Engineer: The target is a DUF4326 domain-containing protein from Actinomycetes, possibly just one domain of it: MRTTVIDLHGRRDHPAYDPALNPNVIYIGRYQGWGAGRILLGHPLGNPFSVKRFGLYESLVKYADWLFSDAERVVLARSLRGKTLGCWCLDTRPACHGLIVAAVADDDLGRIAAVLELALEARP

The starting binder is a nanobody: QVQLQESGGGLVQAGGSLRLSCAASGSDFSRSIVGWYRQAPGKQREFVAISPPGGTIYAGSVKGRFTISRDNAKNTVYLQMNSLEPEDTAVYYCNVNRNGREYWGQGTQVTVSA

The predicted pose of the binder on its target:
């Protein structure tokens, strides 16, 4: 049972990928608000470390440390096993915090290092 | 082509300390992600600590007690283990990720007696 990550650009309103309509799709990002009452509530595992501020690699290193520093966050990540995690990151980036969450959910320890390596190799 | 040599394991009483070392031969450590994992009898292997370039990441169960460090000039990663508890008893494995390849050491036994 594999946890996956998808990019929601151009897909958010499609019923198969809409978290409001499909309970197996979990939005893993920060709060997003649009007009006409459309919102995505932020997930507790949303990345608090801005990629714009820190760069992708440093953001994900800080994120992984933050995730593992609290046992409740690890428990929450493991509860997402088998779900599809939605975020906005993979449109333009080779890695995101969702991939770290998916690795923890699947208890795939080597995948955490692989995700960080993708981010490291992508640094300008 | 990366060979890993672990050392520093042994028997220690609860509350004691040990320092593990892992030397890598023939490799450029500066861009590698290095770390320590452990496996106790009858349990799945678990993450302990990793050190990507410029950072450190710890499992919650060891944070504050264990410290990972690296010496890039010596291609060596260390794990300082303080305030050891019987539940820290395990085989500890060194791990290096580099250029899409993963390398493991043979493991070193750490036994913490009550």
């Amino acid at each position: 049972m594999r946890t996956t990550v998808i990019d929601l650009h151009g897909r958010r309103d499609h019923p198969a990928y809409d978290p409001a309509l499909n309970p197996n799709v979990i939005y893993i990002g920060r709060y997003q608000g649009w007009g006409a009452g459309r919102i995505l509530l932020g997930h507790p595992l949303g990345n608090p470390f801005s990629v714009k501020r820190f760069g992708l690699y440093e953001s994900l290193v800080k994120y992984a440390d933050w995730l593992f520093s609290d046992a409740e966050r690890v428990v929450l990540a493991r509860s997402l096993r088998g779900k599809t995690l939605g975020c906005w990151c993979l449109d333009t980036r080779p890695a995101c915090h969702g991939l770290i969450v998916a690795a923890v959910a699947d208890d795939d320890l080597g995948r955490i290092a692989a995700v960080l390596e993708l981010a490291l190799e992508a640094r300008p | 082509q990366v060979q890993l040599q672990e050392s520093g394991g042994g028997l220690v009483q609860a509350g004691g300390s040990l320092r593990l070392s892992c030397a890598a031969s023939g490799s450029d450590f500066s861009r590698s992600i290095v770390g320590w994992y452990r496996q106790a009898p009858g349990k799945q292997r678990e993450f302990v600590a990793i050190s990507p370039p410029g950072g450190t990441i710890y499992a919650g169960s060891v944070k504050g007690r264990f410290t990972i460090s690296r010496d890039n000039a010596k291609n060596t990663v260390y794990l300082q283990m303080n305030s050891l508890e019987p539940e820290d008893t395990a085989v500890y494995y060194c791990n290096v990720n580099r250029n899409g390849r993963e390398y493991w050491g043979q493991g070193t036994q750490v036994t913490v007696s009550a």

Where do they meet?

Analyst: On a mostly helical face of the target, including Tyr57 to Ser69 and Leu109 to Leu120. Nanobody numbering here is sequential along the chain. Nothing has been assayed, so all structures and effects on binding are a model's predictions. Each round is compared with the reference, the best design so far.

Engineer: What verdict would you give the binder mutation Ile33 to Gly?

Analyst: Very unfavourable; predicted binding drops sharply. In CDR1, Ile33 rests against the target's Ala113, Leu116 and Glu117. With glycine, no reliable complex emerges, probably because removing the side chain leaves a hole in the interface. The starting design remains the reference.

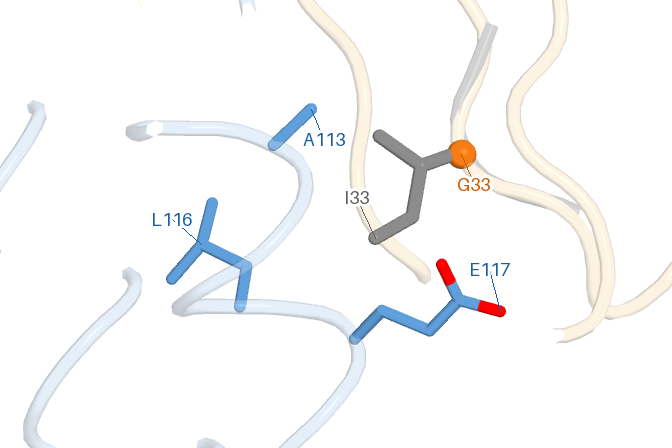
Ile33 to Gly near the target's Ala113, Leu116 and Glu117, with the old side chain gray, the new residue orange and the target's residues blue. Only one of the repeated predictions is pictured each time, with dashes for its possible hydrogen bonds; the text counts only contacts that most of the models share.

Engineer: Are Arg31 to Glu and Ile33 to Asn likely to make the binder stickier?

Analyst: No, likely far less sticky, with no dependable binding mode. CDR1's Arg31 forms a salt bridge with the target's Glu121, which glutamate would repel, while asparagine puts a polar group where Ile33 provides hydrophobic contact. Either could be responsible.

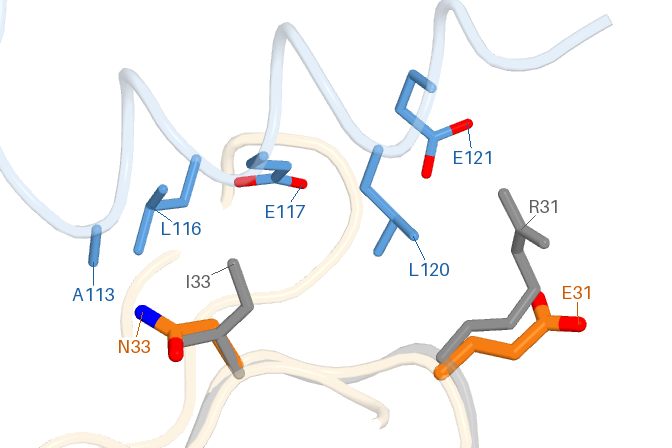
Arg31 to Glu and Ile33 to Asn, with the target's Ala113, Leu116, Glu117 and Glu121.

Engineer: Is Pro53 to Ile with Gly55 to Tyr harmful or helpful?

Analyst: Helpful, the predictions say. In CDR2, Ile53 keeps proline's backbone hydrogen bond to the target's Tyr57 and its contact with Leu120. Gly55 only grazes the target's Val61, whereas tyrosine lies against Tyr57, Glu58 and Val61. That added coverage may explain the gain, though the mutations aren't separated. Elsewhere, binder Tyr37 and Arg45 gain hydrogen bonds to target Leu109 and Arg78 respectively, and binder Ile50 meets target Ala113. This becomes the reference.

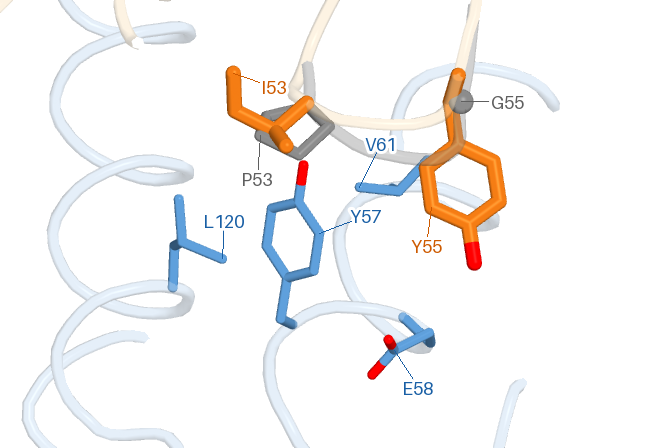
Pro53 to Ile and Gly55 to Tyr, with the target's Tyr57, Glu58, Val61 and Leu120.

Engineer: Could Ile50 to Val with Tyr58 to Ser boost affinity?

Analyst: No, it likely reduces binding greatly, and the model cannot place the binder with confidence. Both CDR2 side chains shrink. Ile50 touches the target's Ala113, while binder Tyr58 merely brushes target Asp65 and Phe68. Such modest contacts don't readily explain so large a loss.

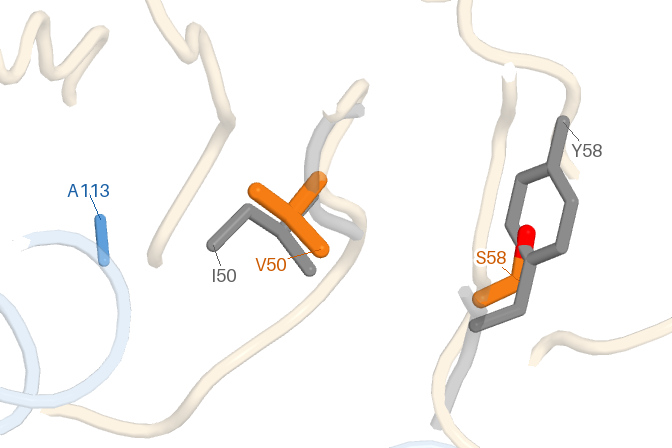
Ile50 to Val and Tyr58 to Ser, with the target's Ala113.

Engineer: What would you anticipate from Tyr55 to Thr with Asn97 to Asp?

Analyst: A steep predicted decline, without a trustworthy complex. Threonine is too small to cover the target's Tyr57, Glu58 and Val61 as the ring does. CDR3's Asn97 sits against target Ala113, and aspartate would bring negative charge near target Glu117. Both are plausible causes.

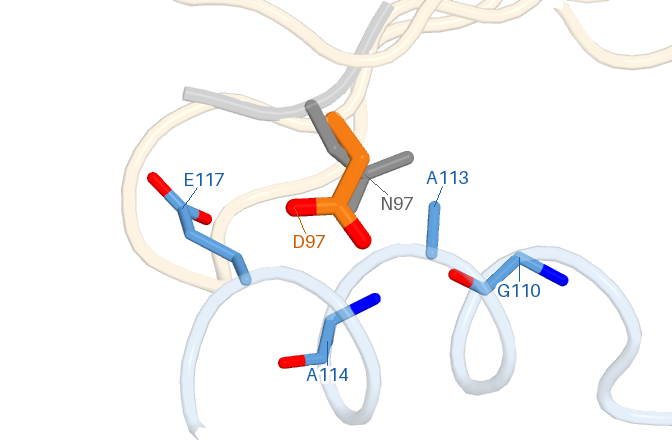
Asn97 to Asp, with the target's Gly110, Ala113, Ala114 and Glu117.

Engineer: What's your verdict on Pro52 to Asn with Tyr55 to Ile?

Analyst: Strongly unfavourable; predicted binding falls and the placement becomes uncertain. CDR2's Pro52 nestles against the target's Val61 and Leu116, a greasy setting that may suit asparagine poorly. Isoleucine keeps position 55 hydrophobic but gives up the broad ring. The blame can't be divided.

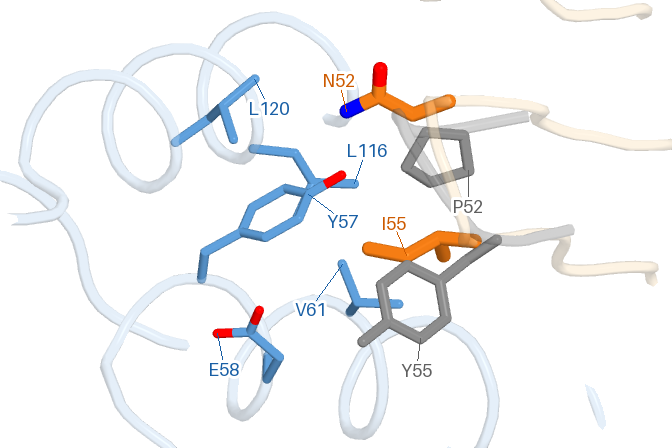
Pro52 to Asn and Tyr55 to Ile, with the target's Tyr57, Val61 and Leu116.

Engineer: Is Ile50 to Pro likely to make it stickier?

Analyst: No, likely much less sticky, with no convincing docking. Beyond changing the side chain that meets the target's Ala113, proline removes a backbone hydrogen-bond donor and may distort the strand leading into CDR2.

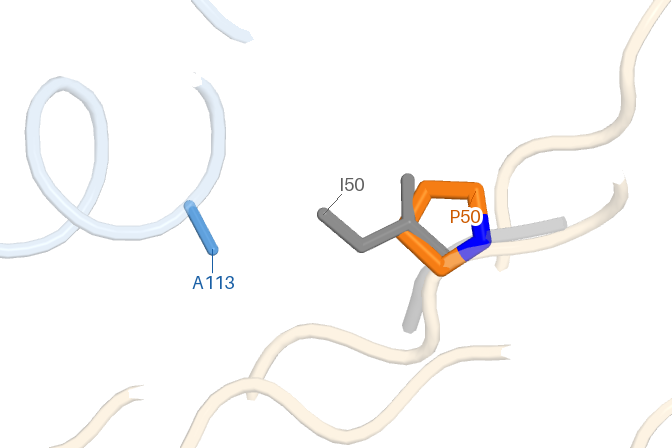
Ile50 to Pro, with the target's Ala113.

Engineer: Is Pro52 to Tyr with Ile57 to His harmful or helpful?

Analyst: Very harmful, by prediction, and no arrangement is reliable. Tyrosine may be too bulky for proline's place beside the target's Val61 and Leu116. Histidine also adds polarity where binder Ile57, in CDR2, lies along target Val61, Ala64 and Asp65.

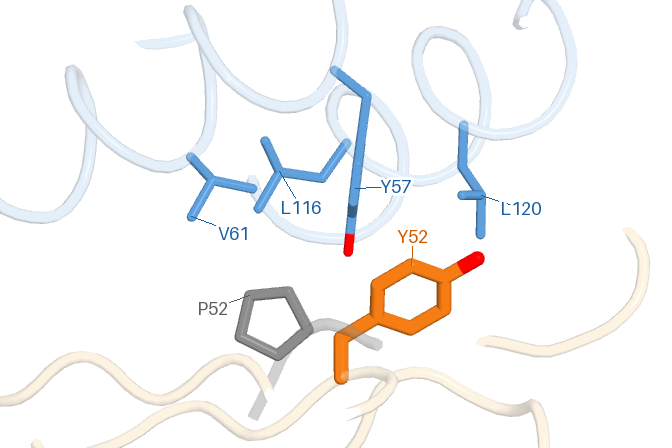
Pro52 to Tyr, with the target's Tyr57, Val61, Leu116 and Leu120.

Engineer: Could Asn99 to Arg boost affinity?

Analyst: Yes, it likely boosts binding. This CDR3 position has a backbone hydrogen bond to the target's Glu117 before and after, and binder Ile50 actually loses its contact with target Ala113, so the contacts don't explain the gain. Positive charge near an acidic patch may help. Arg99 joins the reference.

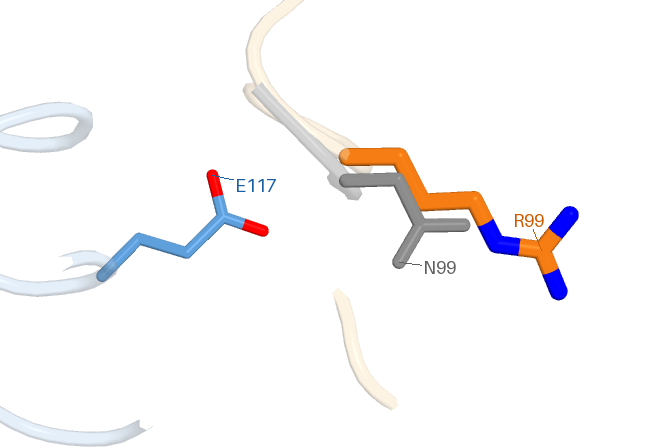
Asn99 to Arg, with the target's Glu117.

Engineer: What would you anticipate from Ala59 to Phe with Arg99 to His?

Analyst: A predicted decline. In CDR2, Phe59 settles against the target's Phe68, which alanine hardly reaches, and binder Pro52 gains contact with target Tyr57. His99 keeps the backbone bond to target Glu117. Losing arginine's charge might outweigh the extra contact, but phenylalanine could also be at fault.

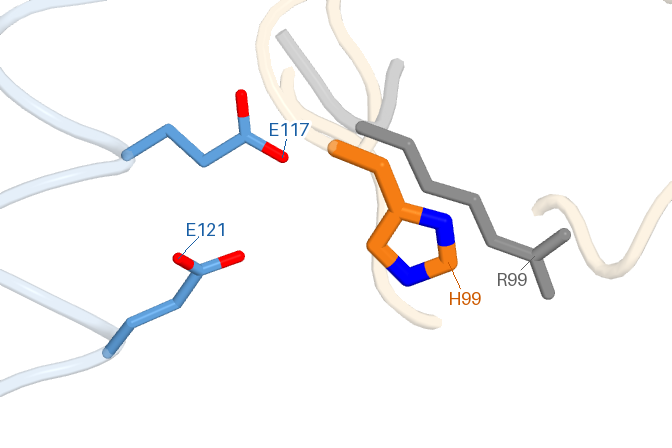
Arg99 to His, with the target's Glu117 and Glu121.

Engineer: What verdict would you give Pro52 to Phe with Glu102 to Gln?

Analyst: Very unfavourable; predicted binding drops, leaving no credible complex. CDR3's Glu102 lies near the target's Asp108, so glutamine should ease a repulsion. That makes crowding by phenylalanine against target Val61 and Leu116 the likelier cause, though it isn't isolated.

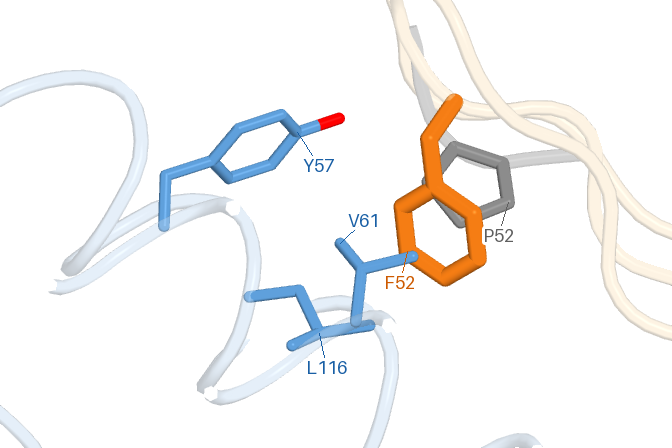
Pro52 to Phe, with the target's Tyr57, Val61 and Leu116.

Engineer: Are Ile50 to Pro and Tyr55 to Phe likely to make it stickier?

Analyst: No, likely far less sticky, with no settled placement. In this reference, Ile50 only skims the target's Ile112 and Leu116, and Tyr55 covers target Tyr57 and Val61. Proline alone caused a similar predicted loss earlier, so this says little about whether tyrosine's hydroxyl matters.

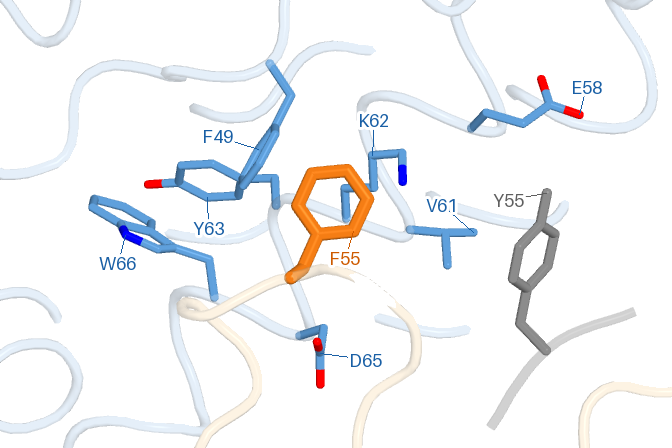
Tyr55 to Phe, with target residues including Glu58, Val61 and Asp65.

Engineer: Is Pro52 to Ala with Asn97 to Arg harmful or helpful?

Analyst: Helpful, according to the model. Asn97 touches the target's Ala113 and hydrogen-bonds to its Gly110 backbone. Arginine gives up that bond but stretches along target Ala113, Ala114 and Glu117, forming a salt bridge with Glu117. Ala52 makes lighter contact than proline, just brushing target Tyr57 and Leu116. Binder Ile50 now meets target Ile112, and binder Lys63 hydrogen-bonds to target Ser69. The salt bridge is an attractive explanation, but the pair shares the credit, and both enter the reference.

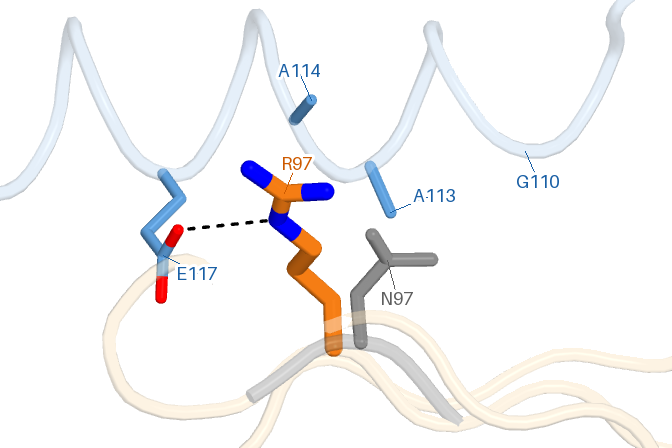
Asn97 to Arg, with the target's Gly110, Ala113, Ala114 and Glu117.

Engineer: Could Thr56 to Arg with Tyr58 to Arg boost affinity?

Analyst: No, binding likely stays about level. In CDR2, Thr56 has no lasting target contact and Tyr58 only fleeting ones. Both arginines graze the target's Asp65 without forming a salt bridge, while binder Lys63 loses its bond to target Ser69 and binder Glu102 leaves target Gly110. Positive charge alone seems insufficient here, and the reference stands.

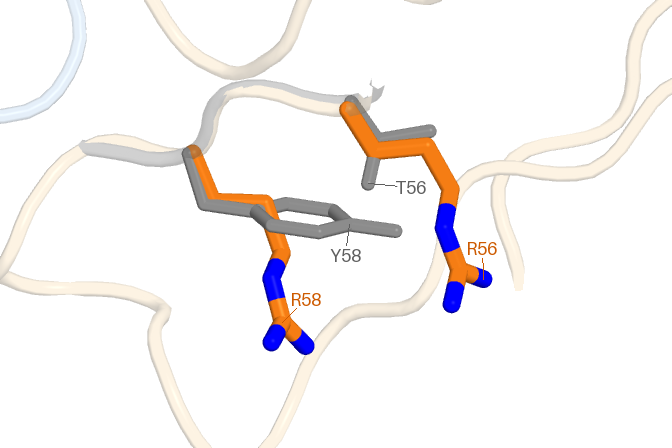
Thr56 to Arg and Tyr58 to Arg, with no target residue close enough to be drawn.

Engineer: What would you anticipate from Tyr55 to Lys?

Analyst: A large predicted decline. Lysine keeps contact with the target's Val61 but loses Tyr57 and Glu58, despite having a charge that could complement Glu58. Binder Gln44 also loses its packing against target Arg78. As a lone mutation, this is the clearest sign that tyrosine matters, probably through its broad ring.

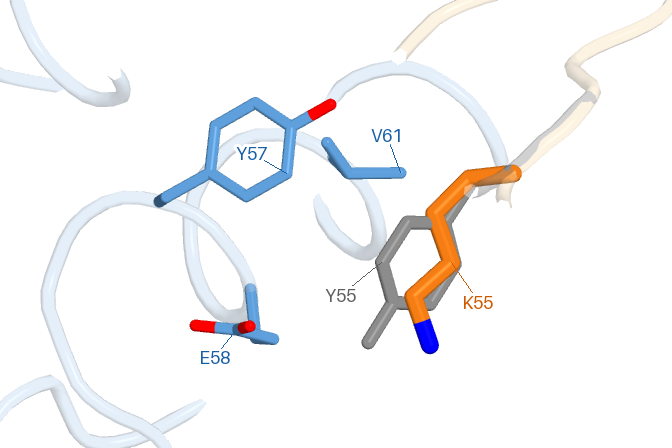
Tyr55 to Lys, with the target's Tyr57, Glu58 and Val61.

Engineer: What's your verdict on Ile50 to Lys with Arg97 to Lys?

Analyst: Strongly unfavourable; predicted binding falls, and no docking is dependable. Lys50 would put a charge against the target's hydrophobic Ile112. Lys97 stays positive but may not reproduce arginine's fit along target Ala113, Ala114 and Glu117. Neither can be singled out.

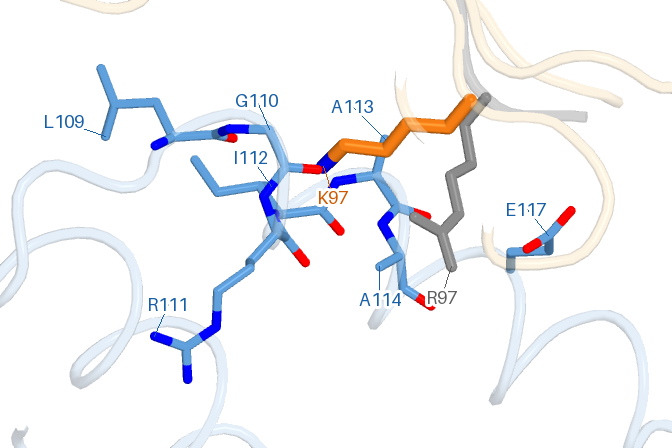
Arg97 to Lys, with target residues including Ala113, Ala114 and Glu117.

Engineer: Are Gly100 to Arg and Glu102 to Asp likely to make it stickier?

Analyst: No, likely about unchanged. In CDR3, Arg100 keeps glycine's backbone hydrogen bond to the target's Glu117 and adds a salt bridge to Glu121. The shorter Asp102 no longer sits near target Asp108 but mostly loses contact with Gly110. The effects may cancel, or an exposed salt bridge may be worth little. Neither mutation is kept.

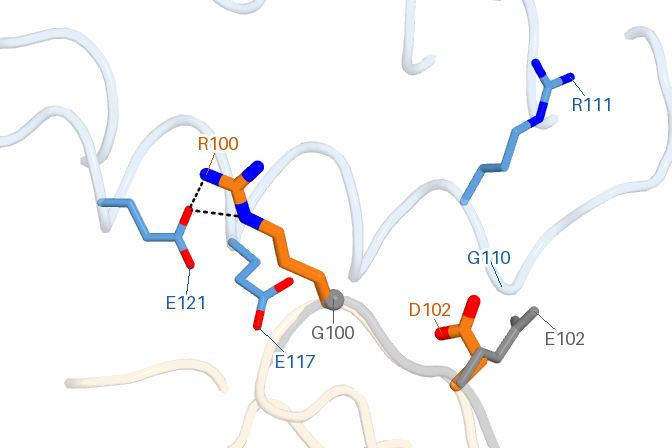
Gly100 to Arg and Glu102 to Asp, with the target's Gly110, Glu117 and Glu121.

Engineer: Is Ile57 to Val with Arg99 to Lys harmful or helpful?

Analyst: Harmful, by prediction. Valine still touches the target's Ala64 and Asp65 but no longer reaches Val61. Lys99 retains both the charge and the backbone bond to target Glu117. The shorter reach at 57 could explain the loss, as could a preference for arginine itself at 99.

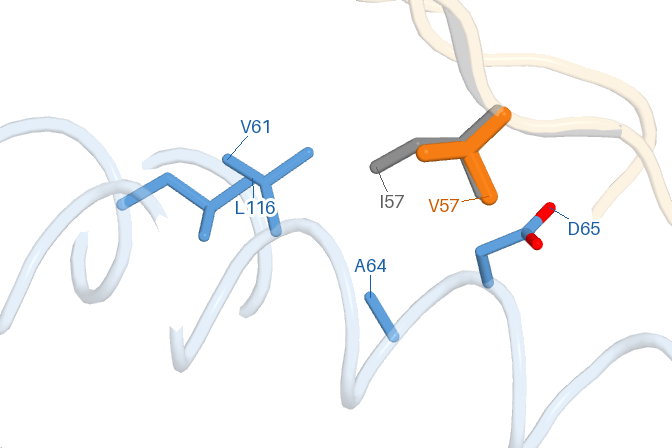
Ile57 to Val, with the target's Val61, Ala64, Asp65 and Leu116.

Engineer: Which design comes out best overall?

Analyst: The one carrying Pro52 to Ala, Pro53 to Ile, Gly55 to Tyr, Asn97 to Arg and Asn99 to Arg. It is predicted to bind far better than the start, with a confidently modelled interface: QVQLQESGGGLVQAGGSLRLSCAASGSDFSRSIVGWYRQAPGKQREFVAISAIGYTIYAGSVKGRFTISRDNAKNTVYLQMNSLEPEDTAVYYCNVRRRGREYWGQGTQVTVSA

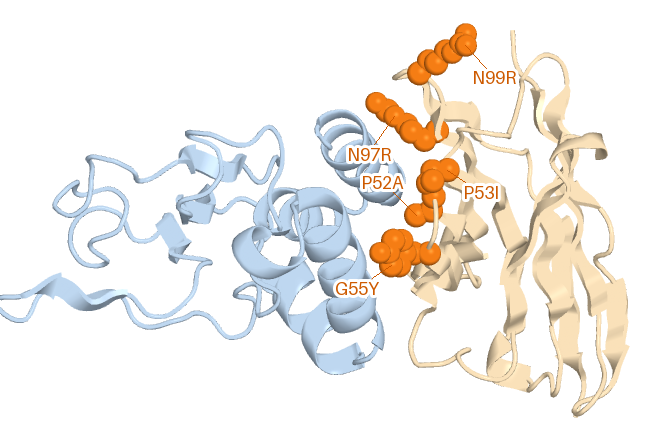
The whole final complex, with the target pale blue, the binder pale orange and the side chains that differ from the start as orange spheres.

Engineer: So what does this target want from a binder?

Analyst: The predictions favour hydrophobic coverage of its helices. Keep binder Ile33 against target Ala113 and Leu116, Ile50 beside target Ile112, and Tyr55 across target Tyr57, Glu58 and Val61; each has support from a lone mutation. Binder Ile53 against target Leu120, Ile57 against target Val61 and a small residue at binder position 52 also fit, though that evidence comes from pairs.

Around the target's Glu117, they favour arginine at binder positions 97 and 99, with backbone hydrogen bonds from 99 and 100. The binder's framework contributes too, though it is never varied: Tyr37 meets target Leu109, Phe47 and Gly60 meet target Phe68, Gln44 and Arg45 meet target Arg78, and Lys63 pairs with target Asp65.

In the binder, the predictions argue against glycine at 33, proline at 50 and lysine at 55, and more tentatively against aromatic or polar residues at 52 and acid at 97. Extra arginines at the edge of the site bring no evident predicted gain.